# Fitting an antibody to a strand surface and a charged loop

How can one antibody cover a hydrophobic patch while also accommodating the charges and exposed backbone beside it? That was the problem posed by our target, a transcriptional regulator. Its site combined leucine, aromatic and lysine side chains on strands with a loop bearing glycines, a glutamate and an arginine.

The target sequence was: MTEKSYAEMTEQELREEIARLKEKARKAEQLGIVNEYAVYERKATMAAAYLIDPGTIVKGELYRIDGAPGEFFKVEYLKGRFAWGYRLGGERFEEALPISILLPMKAGK

The starting antibody Fv was: VH: QVQLVQSGAEVKKPGASVKVSCKASGYTSIFDLMHWVRQAPGQGLEWMGYIFPYLGTTKYNEKFKGKATMTSDTSASTAYMELSSLRSDDTAVYYCARSEGVLLYFPYWGQGTTVTVSS VL: DIVMTQSPSTLSASVGDRVTITCKASQSISKYLAWYQQKPGKAPKLLISDASKLQSGVPSRFSGSGSGTEFTLTISSLQPDDFATYFCQQDKKSPLTFGQGTKLEIK

Modelled complex:
């Protein structure tokens, strides 16, 4: 049995996988299975990071964080599909976030 | 470069309140934080907390919760700190200090405001 | 809270001396330490950030080193303008905390 990594998937395969994972997350949520919900949501977030060109993430820029309203993240550098950086007003603790959860500060640029 | 200019010295009686202002001028970023730092006479520096003017959110050193209230007026580029129920041991110089983005050290300081509490 | 302890509390020295001030943190703060100079009646002035990064306009005779829990500020050749009180500050996490200060006096 061969598993295909997200890096090996086409855009269409990734979008289908994300849809499958989101449906599984929705079902887990309806059933109150909190741990399965979290796993499927994390997997969907990771798959979505492969749909984004890392070159669109600007080093030194501040981004909003999807699912964390009012929080901001300064990107220091990228490795693969992760941005490494710091949260505004937080502990000086370097962390990695999937680039799929970084939102621009303003729409329509 | 940023300049921070604070309101003038205050003399208050025990039980009163005081509100200190700090006006920022020059280049400012919406992601900068405004901090307040206390220095009692002949003593060291104590961080009191900050305000994030863009959202109006605050973080207090637990020691000063209920004593200090930090606010801002973004249109006037001014931060405020109010001290309530003043006691003689609130006598100190109060500084505003500005940090840049995610950094929490202070390249910019106000000149300080002396608050004297005496009967 | 992260306690910052400076030593010595007072240091007497002459112009031209090399002086070293030590700052210890009660737990690891990585490199997230700043040094300030304060003269009587004045606000603190930032000298060094991130343990060793010299701020613009600060003379090169000032240097900082250390990581984790132990840090030093060194003045390689003391000048008359350097007689002041020095504070370290950790900026790893809230509450931000300062050392108690080191007063550098003329001998």
């Amino acid at each position: 049995m061969t598993e295909k990594s997200y890096a090996e998937m086409t855009e269409q395969e990734l979008r289908e996988e994300i849809a499958r994972l989101k449906e599984k997350a929705r079902k887990a949520e309806q059933l109150g299975i909190v741990n399965e919900y979290a796993v499927y949501e994390r997997k969907a977030t990771m798959a979505a990071a492969y749909l984004i060109d890392p070159g669109t993430i600007v080093k030194g820029e501040l981004y909003r964080i999807d699912g964390a309203p009012g929080e901001f993240f300064k990107v220091e550098y990228l490795k693969g599909r992760f941005a490494w950086g710091y949260r505004l007003g937080g502990e000086r603790f370097e962390e990695a976030l999937p680039i799929s959860i970084l939102l621009p500060m303003k729409a329509g640029k | 470069q940023v300049q921070l200019v604070q309101s003038g010295a205050e003399v208050k009686k025990p039980g009163a309140s005081v509100k200190v202002s700090c006006k920022a001028s020059g280049y400012t970023s919406i992601f900068d934080l405004m901090h307040w730092v206390r220095q009692a006479p002949g003593q060291g520096l104590e961080w009191m907390g900050y305000i994030f003017p863009y959202l109006g959110t605050t973080k207090y050193n637990e020691k000063f919760k209920g004593k200090a209230t930090m606010t801002s007026d973004t249109s006037a580029s001014t931060a405020y700190m109010e001290l309530s129920s003043l006691r003689s041991d609130d006598t100190a110089v109060y500084y505003c200090a500005r940090s840049e983005g995610v950094l929490l050290y202070f390249p910019y300081w106000g000149q300080g405001t002396t608050v004297t509490v005496s009967s | 809270d992260i306690v910052m302890t400076q030593s010595p509390s007072t240091l007497s020295a002459s112009v031209g001396d090399r002086v070293t001030i030590t700052c210890k943190a009660s737990q690891s703060i990585s490199k997230y330490l700043a040094w300030y100079q304060q003269k009587p009646g004045k606000a603190p002035k930032l000298l060094i950030s991130d343990a060793s990064k010299l701020q613009s306009g600060v003379p090169s005779r000032f240097s900082g080193s250390g990581s984790g829990t132990e840090f030093t500020l060194t003045i390689s050749s003391l000048q008359p303008d350097d007689f002041a009180t020095y504070f370290c500050q950790q900026d790893k996490k809230s509450p931000l905390t300062f050392g108690q200060g080191t007063k550098l006096e003329i001998k």

Every structure was computed rather than measured, and every outcome came from comparing predicted interfaces. Numbering runs sequentially along each chain and follows no antibody scheme. I will label antibody residues heavy or light, so any other residue belongs to the target.

In the starting model, heavy Phe31, Phe52, Tyr54, Leu55 and Val102 covered the region around target Leu62, Phe72 and Leu88. Light Asp50 and Asp91 formed salt bridges with target Arg92, and light Lys92 paired with target Glu91. Each candidate was made from the best design so far and compared with it.

## 1. Heavy Tyr105 to His, light Tyr32 to Gln

Changing heavy Tyr105 to His and light Tyr32 to Gln was predicted to diminish binding. Light Tyr32, in CDR-L1, had hydrogen-bonded to target Tyr86 and rested against Arg92, which heavy Tyr105 in CDR-H3 only grazed. Losing a ring beside the arginine may have mattered, but the candidate could not be placed reliably, leaving its contacts unknown.

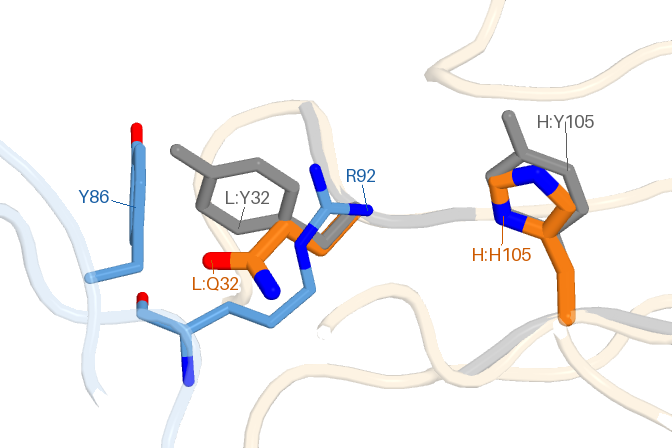
Light Tyr32 to Gln and heavy Tyr105 to His are laid onto the earlier pose, with old side chains gray, new ones orange, and target Tyr86 and Arg92 blue. Only one of the repeated predictions is pictured each time, with dashes for its possible hydrogen bonds; only those that persist from model to model count as bonds in the text.

## 2. Heavy Leu33 to Pro, light Asp50 to Pro, light Lys93 to Leu

With heavy Leu33 to Pro, light Asp50 to Pro and light Lys93 to Leu, this candidate was expected to be a weaker binder. The old residues had, respectively, brushed target Gly89, paired with Arg92 and lain against Glu91. No dependable complex emerged. Proline restricts the backbone and may have distorted the antibody's loops, though no edit could be singled out.

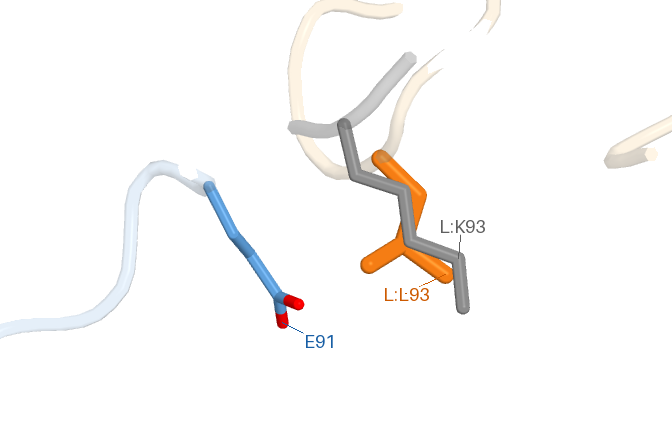
Light Lys93 to Leu is laid onto the earlier pose beside target Glu91.

## 3. Heavy Gly101 to Ala, light Tyr32 to Arg, light Asp50 to Glu

Together, heavy Gly101 to Ala, light Tyr32 to Arg and light Asp50 to Glu were predicted to be harmful. Heavy Gly101 had just reached target Leu88, and both light residues had engaged Arg92. The new arrangement was uncertain, so repulsion between the introduced arginine and the target's own remained only a possibility.

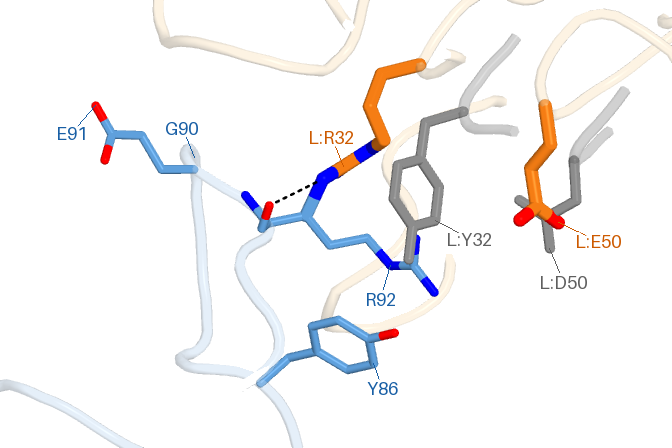
Light Tyr32 to Arg and light Asp50 to Glu appear with target Tyr86, Glu91 and Arg92.

## 4. Heavy Phe31 to Tyr, heavy Leu103 to His

The edits heavy Phe31 to Tyr and heavy Leu103 to His were predicted to leave binding about the same. In CDR-H1, the tyrosine kept contact with target Leu62 but lost Met105. The histidine hydrogen-bonded to Arg92, and packing appeared elsewhere on Leu88 and Gly89, while light Asp50 and Asp91 lost their salt bridges. Gains and losses perhaps cancelled, and the starting design stayed in place.

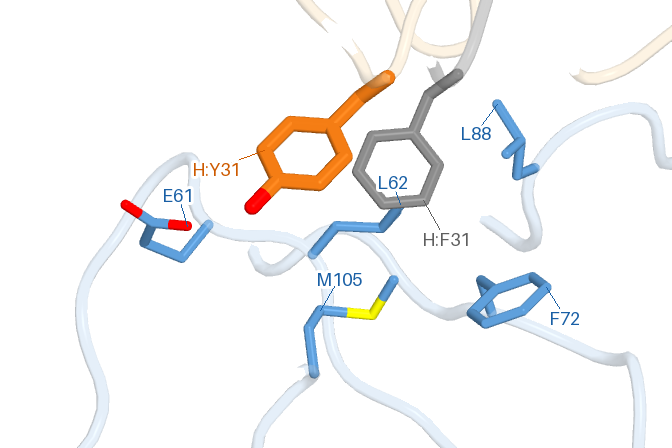
Heavy Phe31 to Tyr is shown near target Leu62, Phe72, Leu88 and Met105.

## 5. Heavy Phe31 to Asp, light Ser94 to Pro

Combining heavy Phe31 to Asp with light Ser94 to Pro was predicted to boost binding. The aspartate traded contacts with target Leu62 and Met105 for a salt bridge to Lys74 and packing against Leu88. In CDR-L3, the proline settled against target Gly90, where serine had found no lasting partner. Heavy Phe52 also reached Leu62, and heavy Leu33 reached Leu88.

Charge pairing at the patch's edge and a compact ring against the glycine loop could both have contributed. Both edits were carried forward.

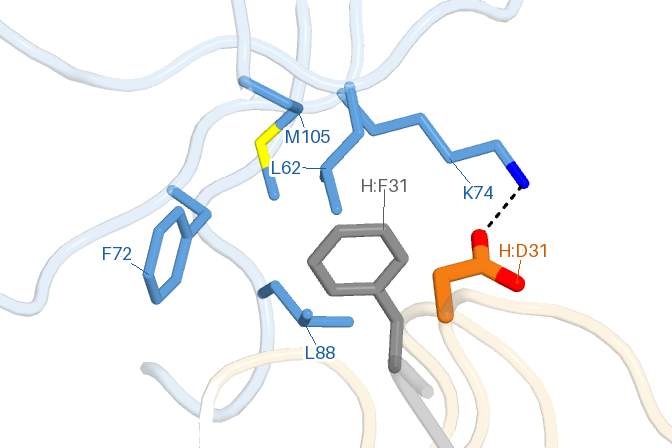
Heavy Phe31 to Asp is shown with target Leu62, Lys74, Leu88 and Met105.

## 6. Heavy Leu55 to Arg, Thr57 to Pro and Gly101 to Gln

Editing heavy Leu55 to Arg, Thr57 to Pro and Gly101 to Gln was predicted to be harmless but no help. The arginine kept leucine's contacts with target Phe72 and Met105 and added Leu62. At the other two positions, previously marginal, proline met Gly70 and Phe72 and glutamine hydrogen-bonded to Lys74. However, heavy Leu33, Phe52 and Tyr54 each lost packing, so contact seemed merely redistributed. These edits were not kept.

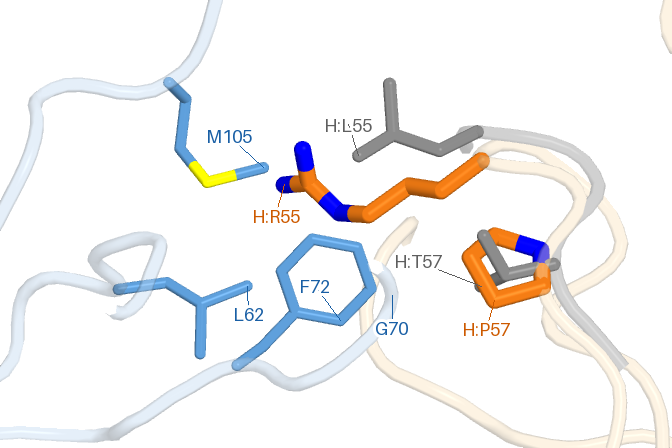
Heavy Leu55 to Arg and heavy Thr57 to Pro appear with target Leu62, Gly70, Phe72 and Met105.

## 7. Heavy Leu104 to Thr, heavy Tyr105 to Glu

Heavy Leu104 to Thr with heavy Tyr105 to Glu was predicted to diminish binding sharply. These CDR-H3 residues had only skimmed the target loop around Arg92, and the candidate had no trustworthy placement. Such faint contacts did not explain the loss. Possibly the larger side chains had supported the antibody's own loop.

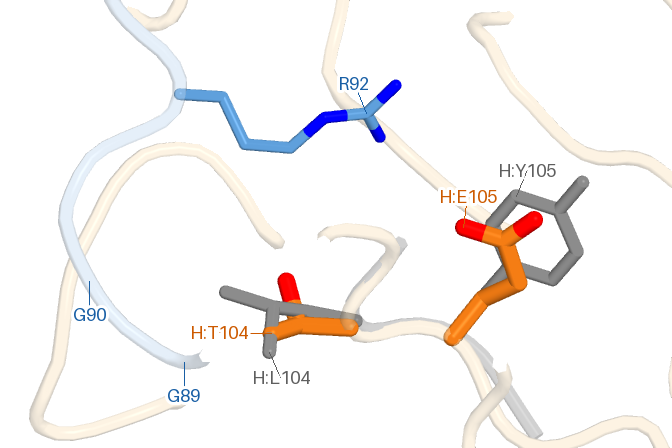
Heavy Leu104 to Thr and heavy Tyr105 to Glu are drawn beside target Gly89, Gly90 and Arg92.

## 8. Heavy Leu33 to Ile, Tyr54 to Leu and Leu103 to Ser

The candidate carrying heavy Leu33 to Ile, Tyr54 to Leu and Leu103 to Ser was expected to be a stronger binder. The serine hydrogen-bonded to target Arg92, which leucine had hardly reached. Meanwhile, heavy position 33 lost its packing on Leu88, heavy position 54 left Met105, and heavy Phe52 left Leu62 and Phe72, although heavy Ile30 picked up Leu62.

A small polar partner for the arginine plausibly outweighed those losses, but it was not tested alone. All three edits went forward.

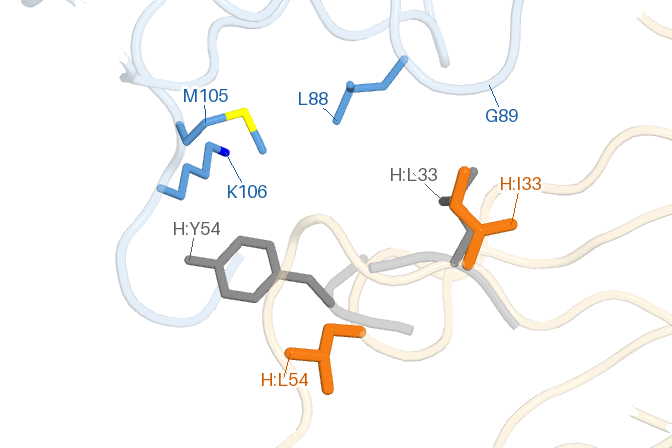
Heavy Leu33 to Ile and heavy Tyr54 to Leu are shown with target Leu88, Gly89 and Met105.

## 9. Heavy Asp31 to Thr, heavy Tyr50 to Phe

Changing heavy Asp31 to Thr and heavy Tyr50 to Phe was predicted to be harmful. Threonine touched target Leu88 but could not replace the salt bridge to Lys74. In CDR-H2, phenylalanine still lay against Gly89 but lacked the hydroxyl that had bonded to its backbone. Heavy Lys59 supplied another hydrogen bond there, apparently too little to offset one or both losses.

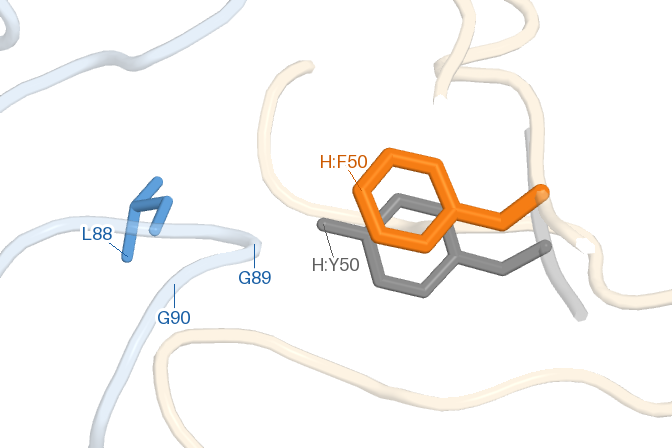
Heavy Tyr50 to Phe appears beside target Leu88, Gly89 and Gly90.

## 10. Heavy Asp31 to Tyr, light Tyr32 to Phe, light Pro94 to Asp

A much weaker binder was expected from heavy Asp31 to Tyr, light Tyr32 to Phe and light Pro94 to Asp. The old residues had engaged target Lys74, Arg92 and Gly90, respectively, and the new complex was too uncertain to read. Both residues introduced in candidate 5 were gone, which could account for the decline.

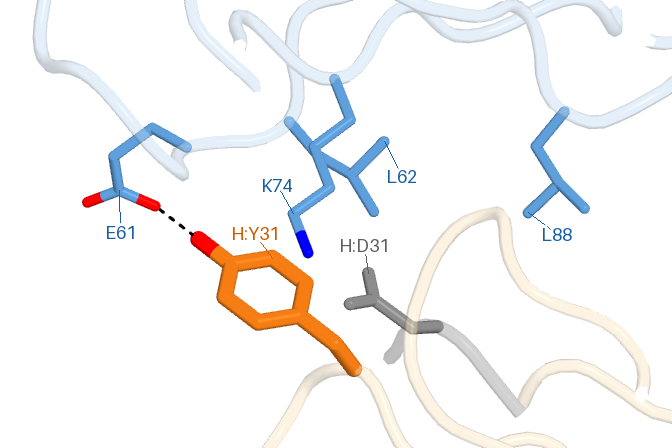
Heavy Asp31 to Tyr is drawn with target Glu61, Leu62, Lys74 and Leu88.

## 11. Heavy Ile33 to Leu, heavy Leu55 to Ala

Returning heavy Ile33 to Leu while changing heavy Leu55 to Ala was predicted to be helpful. The restored leucine packed against target Leu88, whereas isoleucine had only brushed Gly89. Alanine kept contact with Phe72 and gave up Met105, which heavy Leu54 now covered. Heavy Phe52 regained Leu62 and Phe72, although heavy Ile30 left Leu62 and heavy Val102 left Leu88.

Less bulk at one position, different branching at the other, or both may have let their neighbours settle onto the patch. This became the best design so far.

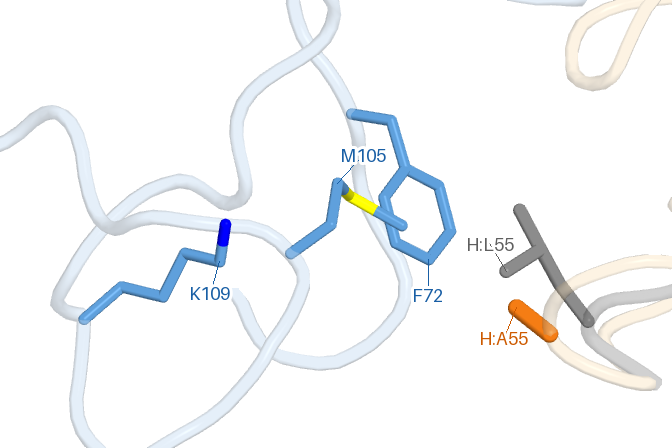
Heavy Leu55 to Ala is shown near target Phe72, Met105 and Lys109.

## 12. Light Tyr32 to Phe, light Asp50 to Thr

Light Tyr32 to Phe plus light Asp50 to Thr was predicted to be harmless, though it was not adopted. Phenylalanine lay against target Arg92 as tyrosine had. The threonine, in CDR-L2, made no stable contact, and the arginine lost its salt bridges to both light Asp50 and light Asp91, while heavy Val102 regained Leu88.

As in candidate 4, those bridges seemed dispensable when other contacts remained. The result also suggested that phenylalanine alone had not caused the decline in candidate 10.

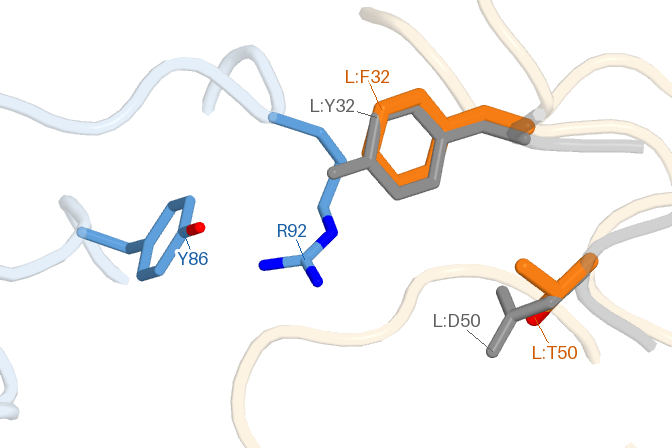
Light Tyr32 to Phe and light Asp50 to Thr appear with target Tyr86 and Arg92.

## 13. Heavy Thr57 to Ser, heavy Ser103 to Pro

Predicted binding was essentially unchanged by heavy Thr57 to Ser and heavy Ser103 to Pro, and neither was retained. Without threonine's methyl group, packing on target Phe72 faded to a light touch. Proline replaced the hydrogen bond to Arg92 with packing. Perhaps, then, heavy position 103 benefited from meeting the arginine closely, with or without a hydrogen bond.

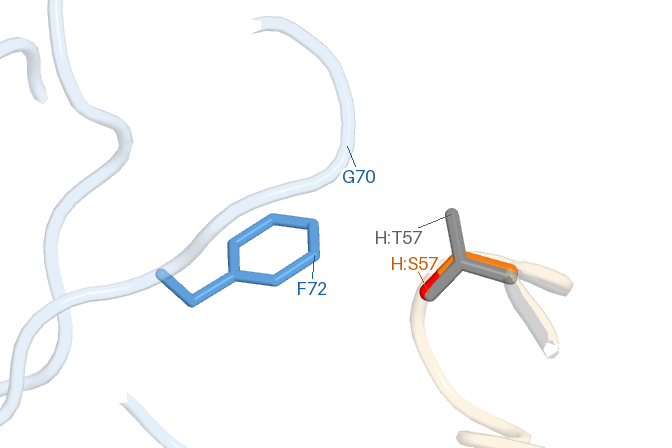
Heavy Thr57 to Ser is drawn beside target Gly70 and Phe72.

## 14. Heavy Tyr50 to Ser, heavy Phe52 to Lys, light Lys93 to Arg

The combination of heavy Tyr50 to Ser, heavy Phe52 to Lys and light Lys93 to Arg was predicted to be very harmful. Serine lost both the hydrogen bond and the packing at target Gly89. The new lysine kept Phe72 and Leu88 but lost Leu62, while the arginine preserved contact with Glu91. Heavy Leu54 left Met105, and heavy Thr57 gained Gly70. Removing a backbone partner and placing a charge on hydrophobic surface were the likeliest costs.

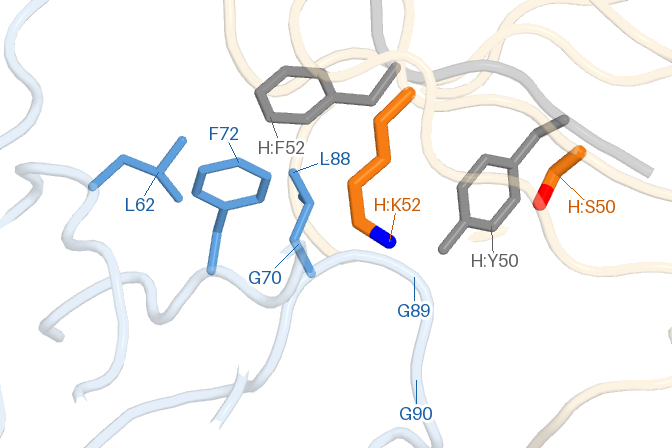
Heavy Phe52 to Lys and heavy Tyr50 to Ser are shown with target Leu62, Phe72, Leu88 and Gly89.

## 15. Heavy Leu33 to Phe, heavy Tyr50 to His

Editing heavy Leu33 to Phe and heavy Tyr50 to His was predicted to diminish binding. Histidine preserved tyrosine's hydrogen bond and packing at target Gly89, and phenylalanine kept Leu88 while adding Gly89, so the edited residues' contacts offered no explanation. Nearby, heavy Asp31 left Leu88 and heavy Phe52 left Leu62, hinting that the larger ring at heavy position 33 crowded its neighbours.

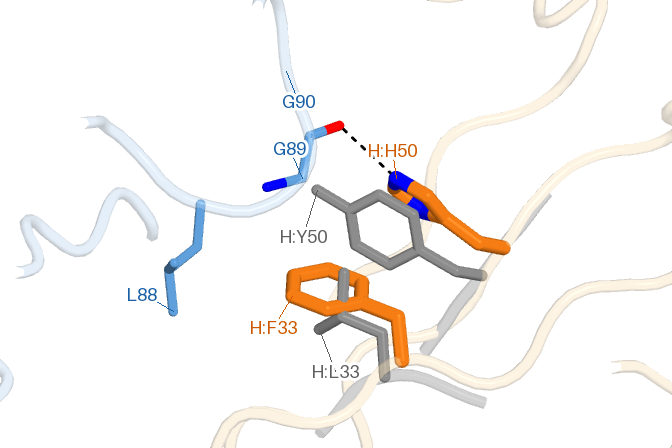
Heavy Tyr50 to His and heavy Leu33 to Phe appear beside target Leu88, Gly89 and Gly90.

## 16. Heavy Phe52 to Tyr, light Lys93 to Tyr, light Pro94 to Tyr

With heavy Phe52 to Tyr, light Lys93 to Tyr and light Pro94 to Tyr, the candidate was expected to be a far weaker binder. Heavy Tyr52 kept target Phe72 and Leu88 but lost Leu62. Light Tyr93 met target Phe93 instead of Glu91. Light Tyr94 spread beyond proline's Gly90 contact, packing and hydrogen-bonding at Gly89 and Glu91.

Yet heavy Leu54, heavy Leu104 and light Lys92 all lost packing. The added bulk may have bought local contacts at the expense of the overall fit.

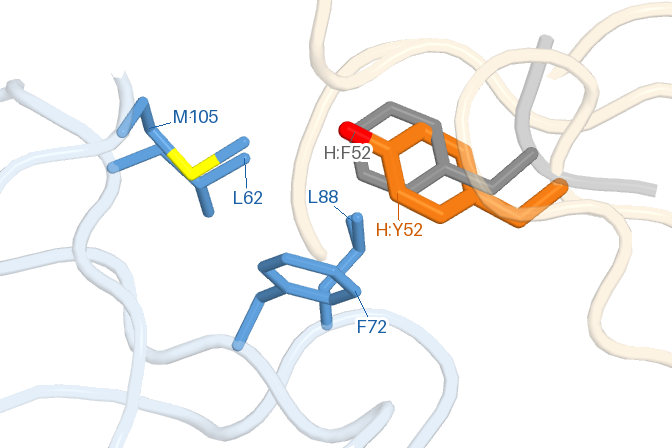
Heavy Phe52 to Tyr is shown with target Leu62, Phe72, Leu88 and Met105.

## What the predictions favored

The overall best was candidate 11, predicted to be a far stronger binder than the start, with an interface modelled at moderate confidence. Its net edits were heavy Phe31 to Asp, Tyr54 to Leu, Leu55 to Ala and Leu103 to Ser, plus light Ser94 to Pro.

Its sequence was: VH: QVQLVQSGAEVKKPGASVKVSCKASGYTSIDDLMHWVRQAPGQGLEWMGYIFPLAGTTKYNEKFKGKATMTSDTSASTAYMELSSLRSDDTAVYYCARSEGVSLYFPYWGQGTTVTVSS VL: DIVMTQSPSTLSASVGDRVTITCKASQSISKYLAWYQQKPGKAPKLLISDASKLQSGVPSRFSGSGSGTEFTLTISSLQPDDFATYFCQQDKKPPLTFGQGTKLEIK

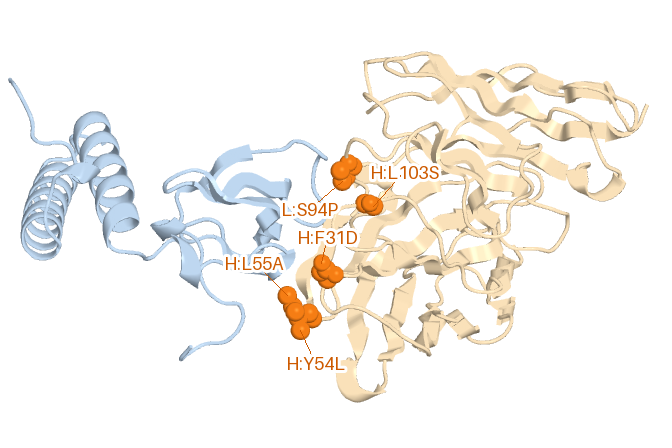
The whole final complex shows the target in pale blue and the antibody in pale orange, with side chains that differ from the start as orange spheres.

Because edits always came in groups, the preferences at single positions remain inferences. Over target Leu62, Phe72, Leu88 and Met105, the predictions favored nonpolar side chains of well-matched size: heavy Phe52, flanked by heavy Leu33, Leu54 and the small Ala55. At the edge, they favored the negative charge of heavy Asp31 opposite target Lys74.

Along the target loop, they favored heavy Tyr50 reaching the Gly89 backbone with its hydroxyl, compact light Pro94 against Gly90, and the unedited light Lys92 paired with Glu91. Target Arg92 was well served by an aromatic ring at light position 32 and serine or proline at heavy position 103, while its salt bridges appeared less important.

The predictions disfavored combinations that put a charge at heavy position 52, replaced heavy Tyr50, made heavy positions 104 and 105 more polar, introduced proline at heavy 33 and light 50, or added large rings at heavy 33 or light 93 and 94. Above all, they favored side chains that suited their own part of the target and left their neighbours room to fit.